# Side-chain replacements in an antibody Fv against an NlpC/P60 protein

The target was an NlpC/P60 domain-containing protein from Enterobacteriaceae.

Target sequence: MEWNKEAAIRLINARAGTRSQHACARYTREAIAAGGIRLDTTNLAKNYGSLLERAGFVKLWPGETILEGDVIVIQGITANEAGHMAMFNGSFWVSDFRQSKDIYPGPGYRKARPAYQIYRMK

Starting heavy and light chains, each numbered sequentially: VH: QVQLQQSGPGLVKPSQTLSLTCTVAGGSIINDDYIWSWIRQPAGKGLEWIGRIAYRGSTSYNPSLKSRVTISVDTSKNQFSLRLSSVTAEDTAVYYCARFRRSSSGSYVGADVWGKGTTVTVSS VL: AIRMTQSPSSLSASVGDRVTITCQASQDIDDNVNWYQQKPGKAPKLLIYVASKLHTGVPSRFSGSGFGTDFTFTISSLQPEDIATYYCQQMMGWGVTFGQGTKLEIK

In silico complex, binder last:
């Protein structure tokens, strides 16, 4: 099965809203599926790392240049224990909404700066 | 077996630049599943990661040292190097080079090969 | 930066004892913890990665566990050659941090 990151990016861009819809993991997973890769599911965004690896994604090294189609998994914070997941579209991190600032989806995340891992389909 | 062979001076004067080189023997530095790191340890103290480089040139540095650190790679010589500028007595330590590895499944394995270390003293 | 706090800083134990060292991460890092052994005058040696997997050639008396923020390293039956300082290490986010180390001595 061949990874089609362009198809994944088209879907996630088309579906993204202006604000969080509390569906970041589902939107990102469905975008990956549009790219030809089926992920198993889990209840919390923060737990998707192992599922991405089983599907053929590999961890980026810390500080490695981010490319379109890359997927980030962010650990939870007190206000949102589920964590976060998003795909890089070449300019922005996108999930159920487009992030305007950085890897972190909101002010609580930017304050707490939880651990994260970025993944790429090899 | 891959070995990391360190070279460089053991004595550096304050305000000067510390320069160390690590040569990869018995294997190639060119590999997407490895990153090449520098780690230091002051006498009687713990390990401090300085930074790392991928063979293609991508770097990442410890924020506390970033303004003074440059790590470079020369694939034709199978080597990577550390430059630490404006050194003080606080930079006195044993300096290690190390290879960090990623498994075939994409998981971090960690530093599986280390150089023997270079004792660097910063003194007038 | 993700801090790694080890406990205890030092300990003494007898040959044959079960030894436990803990490491706490300042943030949730899943299973992204490695453990290293460093004997005096030597470079560190990788023992355990991803919290629980033994590196090639590491004796089975060494083990690790944990997920999230709390991690445990265990030597099931201490041997004389296990005298060393042990370090936990994380590699998630921007870079690498080590715990401060645990010095293990034989009584």
């Amino acid at each position: 099965m061949e990874w089609n990151k362009e198809a994944a990016i088209r879907l996630i861009n088309a579906r993204a809203g202006t604000r969080s819809q509390h569906a970041c993991a589902r939107y990102t997973r469905e975008a990956i599926a549009a790219g030809g890769i089926r992920l198993d599911t889990t209840n919390l965004a923060k737990n998707y790392g192992s599922l991405l690896e089983r599907a053929g994604f590999v961890k980026l090294w810390p500080g490695e240049t981010i490319l379109e189609g890359d997927v980030i998994v962010i650990q939870g914070i007190t206000a949102n224990e589920a964590g976060h997941m998003a795909m890089f579209n070449g300019s922005f991190w996108v999930s159920d909404f487009r992030q305007s600032k950085d890897i972190y989806p909101g002010p609580g995340y930017r304050k707490a700066r939880p651990a994260y891992q970025i993944y790429r389909m090899k | 077996q891959v070995q990391l062979q360190q070279s460089g001076p053991g004595l550096v004067k304050p305000s000067q630049t510390l320069s160390l080189t690590c040569t990869v023997a018995g294997g190639s530095i060119i590999n997407d599943d490895y990153i090449w790191s520098w780690i230091r340890q002051p006498a009687g103290k713990g390990l401090e990661w300085i930074g790392r480089i991928a063979y293609r040139g991508s770097t990442s540095y410890n924020p506390s040292l970033k303004s003074r650190v440059t790590i470079s790679v020369d694939t034709s010589k199978n080597q990577f190097s550390l430059r630490l500028s404006s050194v003080t007595a606080e930079d006195t330590a044993v300096y290690y080079c190390a290879r960090f590895r990623r498994s075939s499944s994409g998981s971090y394995v960690g530093a599986d090969v280390w150089g023997k270390g270079t004792t660097v003293t910063v003194s007038s | 930066a993700i801090r790694m706090t080890q406990s205890p800083s030092s300990l003494s134990a007898s040959v044959g004892d079960r030894v436990t060292i803990t490491c706490q991460a300042s943030q949730d890092i899943d299973d992204n913890v490695n453990w290293y052994q460093q004997k005096p005058g030597k470079a560190p040696k990788l023992l355990i990665y991803v919290a629980s997997k033994l590196h090639t050639g590491v004796p089975s008396r060494f083990s690790g566990s944990g997920f999230g923020t709390d991690f445990t390293f265990t030597i099931s039956s201490l041997q004389p050659e296990d005298i060393a300082t042990y370090y936990c290490q994380q590699m998630m986010g921007w870079g690498v941090t080590f715990g401060q180390g645990t010095k293990l001595e034989i009584k």

All structures and binding effects here were model predictions, and experiments might show otherwise.

## Heavy D to W at position 32 and I to W at position 35

Should these two CDR-H1 replacements be adopted, the prediction ran, the target would be held far more weakly. Heavy I35 had rested against target W61, a loop residue that heavy D32 only grazed. The candidate could not be placed reliably on the target, so crowding by the new rings was only a guess. The starting design was retained.

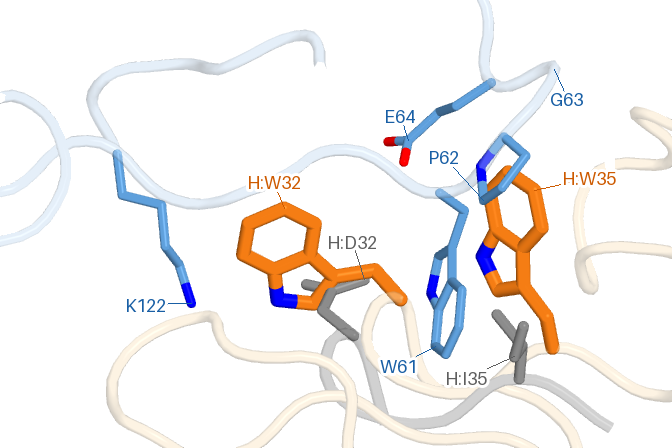
Heavy D to W at position 32 and I to W at position 35 near target W61 and P62, with old side chains gray, new ones orange and target residues blue. Each close-up shows one of several predicted models, with close polar atoms joined by dashes; some don't hold up in repeat predictions, and the text doesn't count them.

## Heavy R to Y at position 102

Computed for this CDR-H3 replacement was much weaker binding. Heavy R102 had lain against target V58 and W61 while hydrogen bonding to the backbone of target K59. No dependable complex emerged with tyrosine, whose rigid ring probably could not reproduce arginine's flexible reach and polar tip. Arginine stayed.

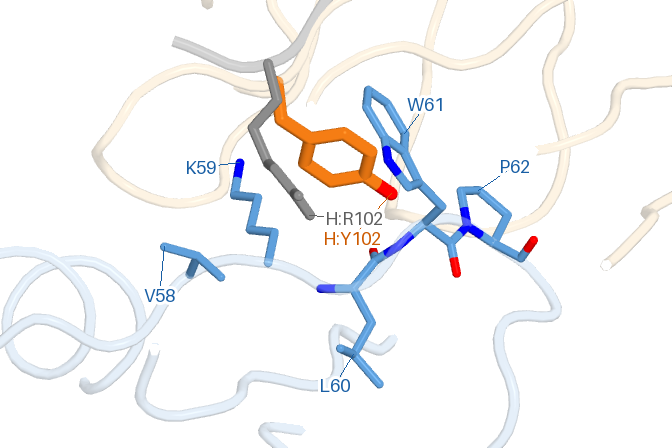
Heavy R to Y at position 102, laid onto the earlier design's pose beside target V58, K59 and W61.

## Light D to E at position 28 and W to E at position 94

The binder bearing both glutamates outperformed the starting design in the predictions. In CDR-L1, light E28 kept the aspartate's salt bridge to target K46 and its contact with target Q75, and its longer side chain now also lay against the lysine. In CDR-L3, light 94 made only marginal contact before and after. Some contacts lapsed elsewhere, including the hydrogen bond from heavy R52 to the backbone of target P62. Neither replacement could be credited alone, and both were carried forward.

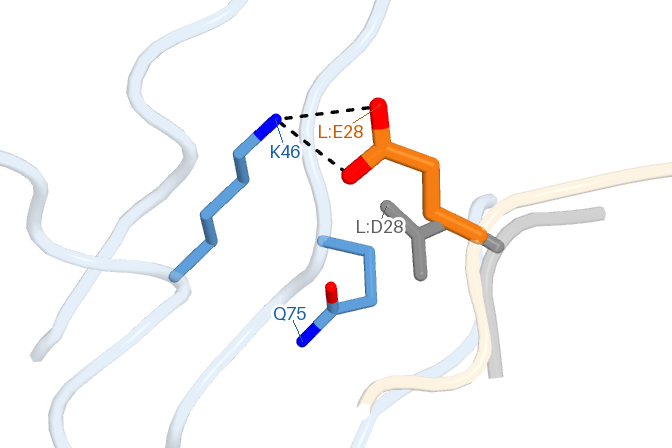
Light D to E at position 28, with target K46 and Q75.

## Light D to S at position 30

This CDR-L1 variant was predicted to bind about as well as the best design so far. Light D30 had skimmed target K46, G49 and Q75, and serine skimmed only Q75, suggesting that the charge contributed little. A salt bridge appeared between light E94 and target R113 without a clear benefit. The replacement was not kept.

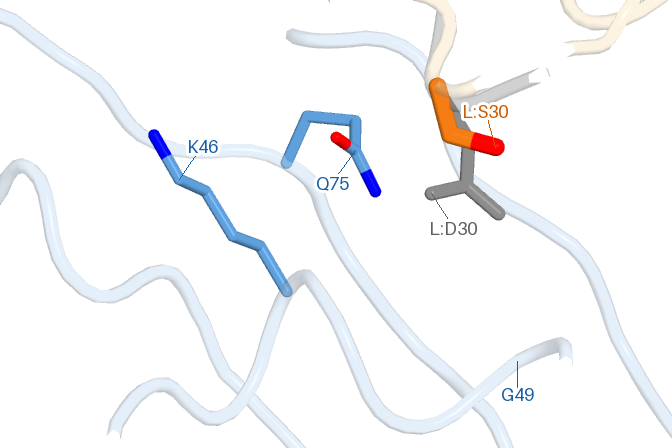
Light D to S at position 30, with target K46, G49 and Q75.

## Heavy R to K at position 101 and S to N at position 107

When this CDR-H3 candidate was set against the best design so far, its modelled binding was far inferior. Heavy S107 had hydrogen bonded to target E53, on a helix, whereas heavy R101 only brushed target W61. Both replacements were chemically modest, yet the candidate had no trustworthy placement. The contacts did not explain why, and it was discarded.

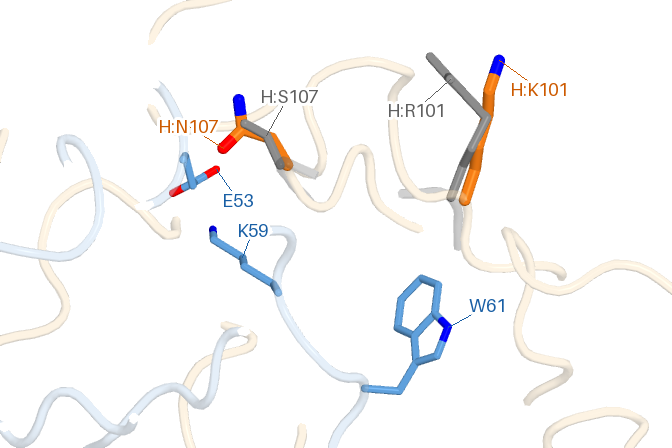
Heavy R to K at position 101 and S to N at position 107, with target E53, K59 and W61.

## Heavy R to H at position 52

With this CDR-H2 replacement, the target was expected to be held far more tightly. Heavy R52 had merely leaned on target P62. Histidine kept that contact and restored the hydrogen bond to the proline's backbone. Heavy S60, F100 and Y108 also gained contacts with target P62, W61 and L60, respectively, although heavy D32 lost a backbone hydrogen bond to target W61. The compact ring plausibly let this target loop seat more closely. The candidate became the best design so far.

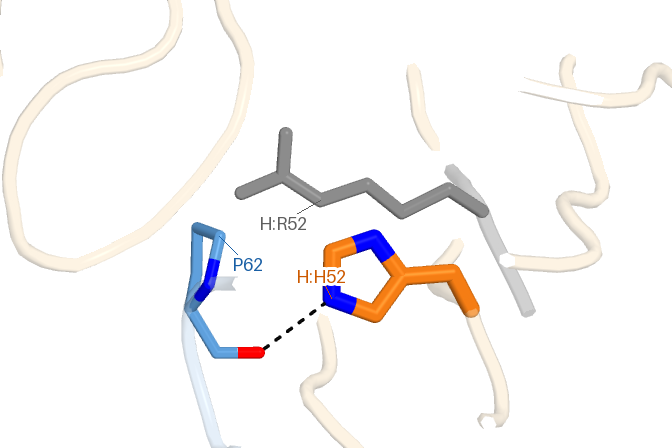
Heavy R to H at position 52, with target P62.

## Heavy I to S at position 35 and Y to F at position 108

The computed result for this pair was tighter binding. Heavy S35 still met target W61, as isoleucine had. In CDR-H3, heavy F108 remained against target K59, L60 and W61 but gave up the tyrosine's hydrogen bonds to the L60 backbone and to target Q117. Heavy H52 now reached target W61, and heavy D32 regained its hydrogen bond there. The smaller side chains may have let the tryptophan settle in, though their effects were not separated. Both were carried forward.

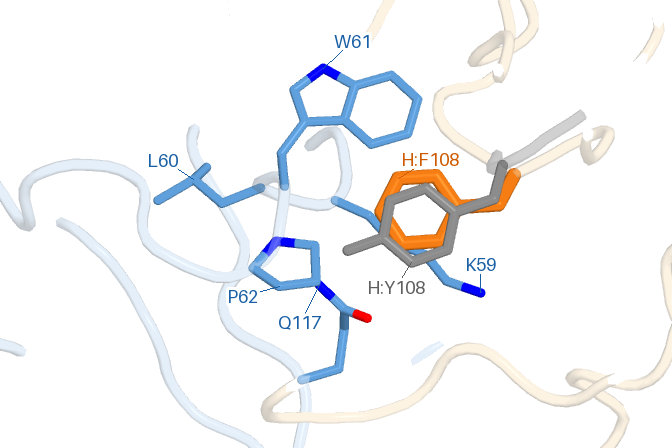
Heavy Y to F at position 108, with target K59, L60, W61 and Q117.

## Heavy S to N at position 60 and F to W at position 108

The binder carrying these replacements fell far behind the best design so far in predicted binding. In CDR-H2, heavy N60 touched target P62 just as serine had. Heavy W108 preserved the phenylalanine's contacts and added a hydrogen bond to target Q117. The contacts therefore did not account for the loss, although extra bulk at either site might have caused strain. Neither replacement was kept.

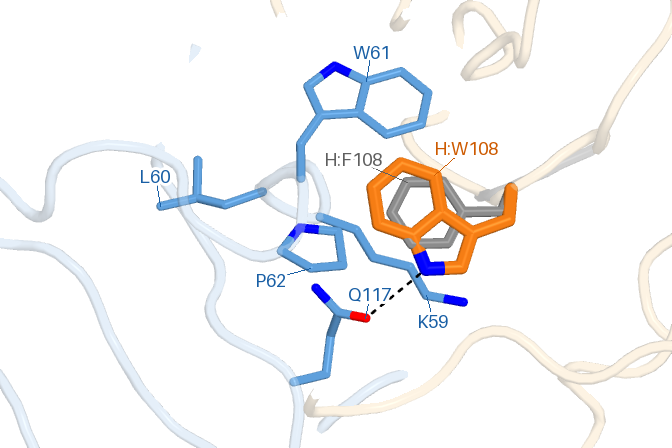
Heavy F to W at position 108, with target K59, L60, W61 and Q117.

## Heavy H to R at position 52 and light G to S at position 95

This variant was a weaker predicted binder than the best design so far. Heavy R52 retained contact with target P62 but lost the histidine's backbone hydrogen bond and its contact with target W61. In CDR-L3, light G95 had grazed target P62, and serine made no lasting contact. The result agreed with the earlier preference for histidine, though the light replacement may have contributed. Both were dropped.

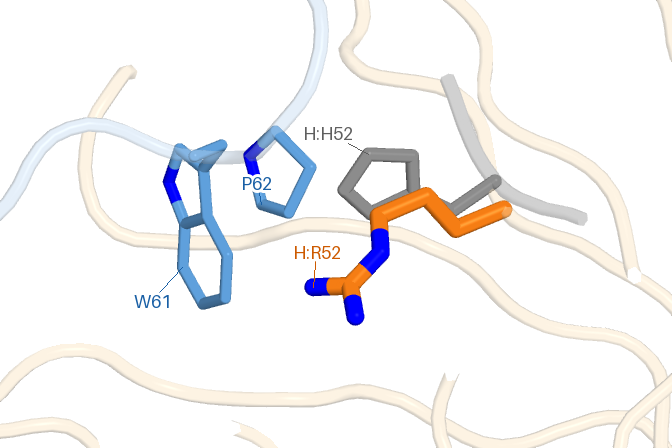
Heavy H to R at position 52, with target W61 and P62.

## Heavy S to T at position 107 and light D to L at position 30

Compared with the best design so far, this candidate was essentially indistinguishable in modelled binding. Heavy T107 lost the serine's hydrogen bond to target E53. Light L30 pressed against target Q75, which aspartate had only skimmed, while light E28 lost its salt bridge to target K46. Either these polar contacts were dispensable or new packing offset them. The candidate was not adopted.

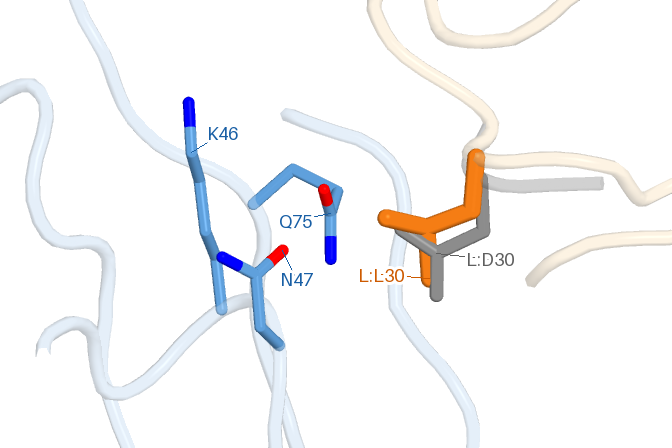
Light D to L at position 30, with target K46, N47 and Q75.

## Heavy S to D at position 105 and F to D at position 108

Were these CDR-H3 aspartates adopted, the target would be held far more weakly, according to the model. Heavy 105 lost its faint contacts with target E53 and F57. Heavy D108 scarcely reached target K59 and W61, which the phenyl ring had covered, and the backbone hydrogen bond between heavy G106 and target K59 disappeared. A short, charged group probably could not replace that nonpolar surface, even beside a lysine. The candidate was discarded.

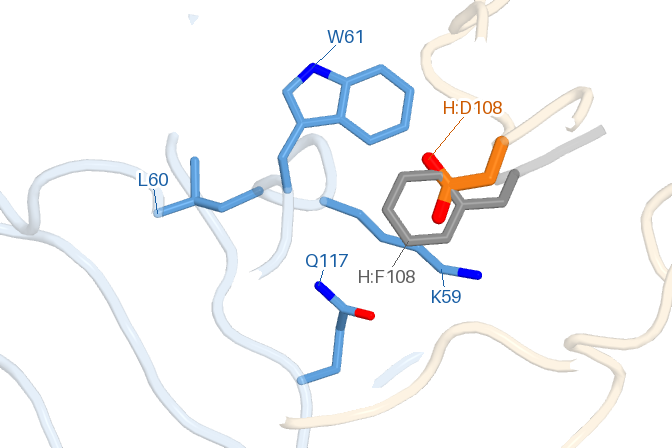
Heavy F to D at position 108, with target K59, L60 and W61.

## Heavy R to I at position 102 and F to M at position 108

The calculation for these replacements gave much weaker binding. Heavy I102 still touched target W61 but lost the arginine's contact with target V58 and its hydrogen bond to the target K59 backbone. Heavy M108 missed target L60, which phenylalanine had reached, and heavy G106 and S107 lost their hydrogen bonds. Hydrophobicity alone apparently did not suffice, although the blame could not be divided. Neither replacement was retained.

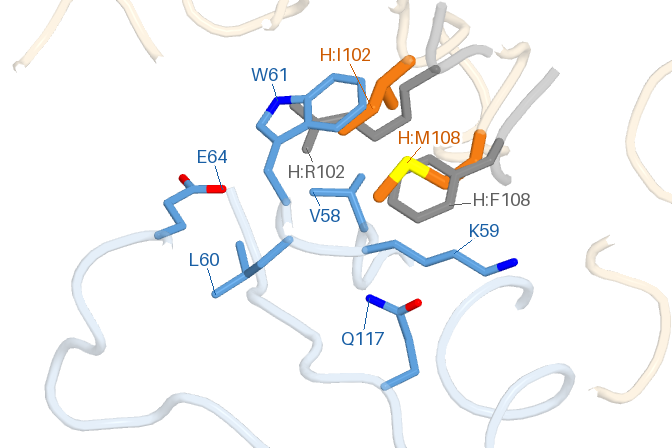
Heavy R to I at position 102 and F to M at position 108, with target V58, K59, L60 and W61.

## Heavy S to Y at position 58

The binder bearing this CDR-H2 replacement performed much like the best design so far in the predictions. Serine had touched target E64, and tyrosine extended the contact to target T65. These polar loop residues seemingly offered little reward for additional aromatic surface. Serine stayed.

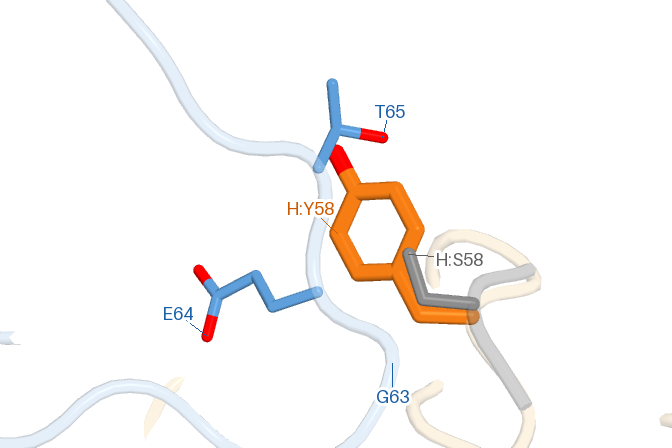
Heavy S to Y at position 58, with target E64 and T65.

## Heavy S to Q at position 104 and light Q to V at position 27

This variant was about equal to the best design so far in expected binding. In CDR-H3, heavy S104 had just reached target K122, and glutamine found no stable partner. In CDR-L1, light V27 could not make the hydrogen bond that Q27 had formed with the backbone of target A115. That bond thus appeared to matter little. The replacements were not carried forward.

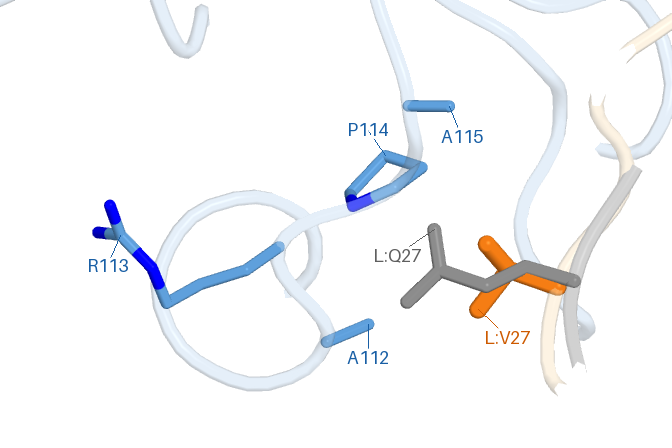
Light Q to V at position 27, with target P114 and A115.

## Heavy S to W at position 35 and R to F at position 101

Set against the best design so far, this candidate showed inferior computed binding. Heavy W35 spread beyond the serine's partner, target W61, to target G63 and E64, while heavy 101 remained marginal. However, heavy H52 and D32 lost their contacts with target W61. The large ring may have displaced its neighbors, consistent with the first candidate, though neither isolated it. Both replacements were dropped.

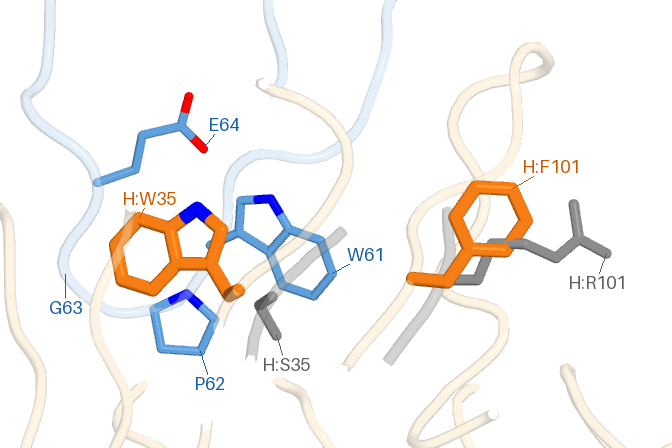
Heavy S to W at position 35 and R to F at position 101, with target W61, G63 and E64.

## Heavy F to Y at position 108 and light Q to F at position 27

With these replacements in place, the target was predicted to be held about equally tightly. Heavy Y108 recovered the hydrogen bonds to target Q117 and the L60 backbone. Light F27 traded the glutamine's hydrogen bond to target A115 for contact with target Q75, G76 and P114. Unless the two effects cancelled, the tyrosine hydroxyl made little difference. The best design so far was unchanged.

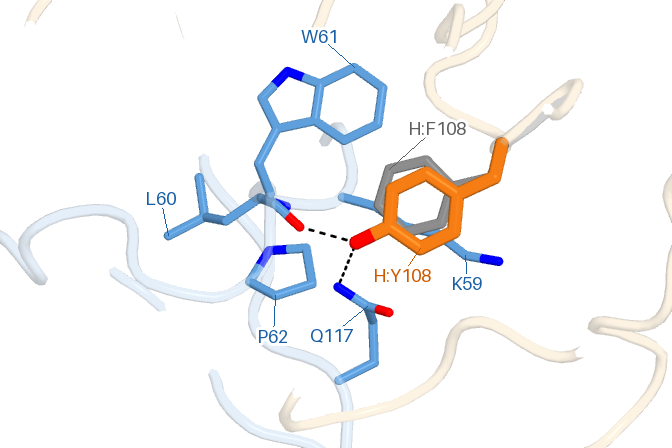
Heavy F to Y at position 108, with target K59, L60, W61 and Q117.

## Heavy G to R at position 106 and light M to W at position 91

Computed for this pair was far weaker binding. In CDR-H3, heavy R106 lay against target G56 and V58 but lost the glycine's backbone-to-backbone hydrogen bond with target K59. In CDR-L3, light W91 met target W61 and P62, as methionine had. Glycine may have allowed a backbone shape that arginine disfavored, or tryptophan may have crowded the target loop. The candidate was discarded.

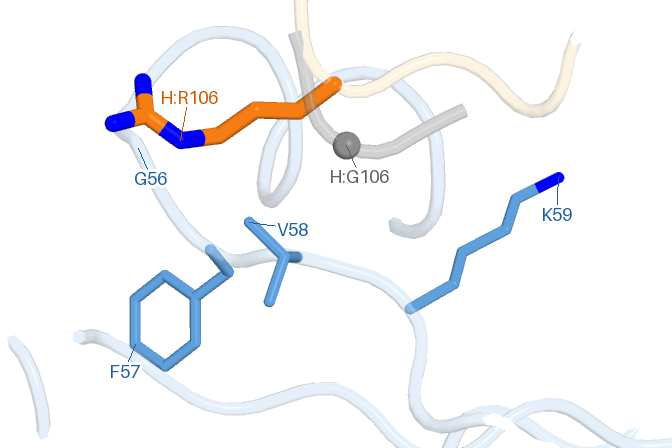
Heavy G to R at position 106, with target G56, V58 and K59.

## The final design

The best design overall carried heavy I to S at position 35, R to H at position 52 and Y to F at position 108, with light D to E at position 28 and W to E at position 94. Its interface was modelled with confidence, and its predicted binding was far better than that of the starting design.

Final sequences: VH: QVQLQQSGPGLVKPSQTLSLTCTVAGGSIINDDYSWSWIRQPAGKGLEWIGHIAYRGSTSYNPSLKSRVTISVDTSKNQFSLRLSSVTAEDTAVYYCARFRRSSSGSFVGADVWGKGTTVTVSS VL: AIRMTQSPSSLSASVGDRVTITCQASQEIDDNVNWYQQKPGKAPKLLIYVASKLHTGVPSRFSGSGFGTDFTFTISSLQPEDIATYYCQQMMGEGVTFGQGTKLEIK

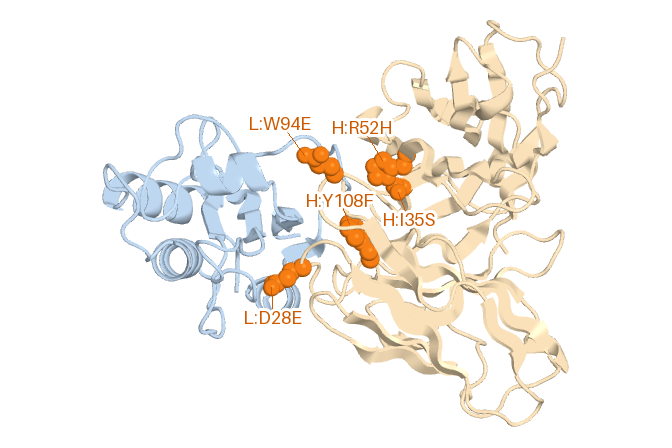
The whole final complex, with the target pale blue, the binder pale orange and the side chains that differ from the start as orange spheres.

## What the target wanted from a binder

The predictions favored a close fit around target V58 to P62, centered on W61. The best-isolated preferences were histidine at heavy 52, for packing and a hydrogen bond to the target P62 backbone, and arginine at heavy 102, spanning target V58 and W61 and bonding to the K59 backbone. Paired replacements pointed to phenylalanine or tyrosine at heavy 108, a small residue at heavy 35, and retention of heavy G106 and light M91.

In the final model, light E28 and E94 formed salt bridges with target K46 and R113, while light M92 and G93 engaged target Y116, though their individual worth was untested. Heavy 58 and 104 and light 27 and 30 tolerated change without clear gain.

The predictions argued against added bulk around target W61 and P62, against tyrosine or isoleucine at heavy 102, and against a charged or flexible substitute for the ring at heavy 108. They favored preserving that central fit over collecting extra contacts at its edges.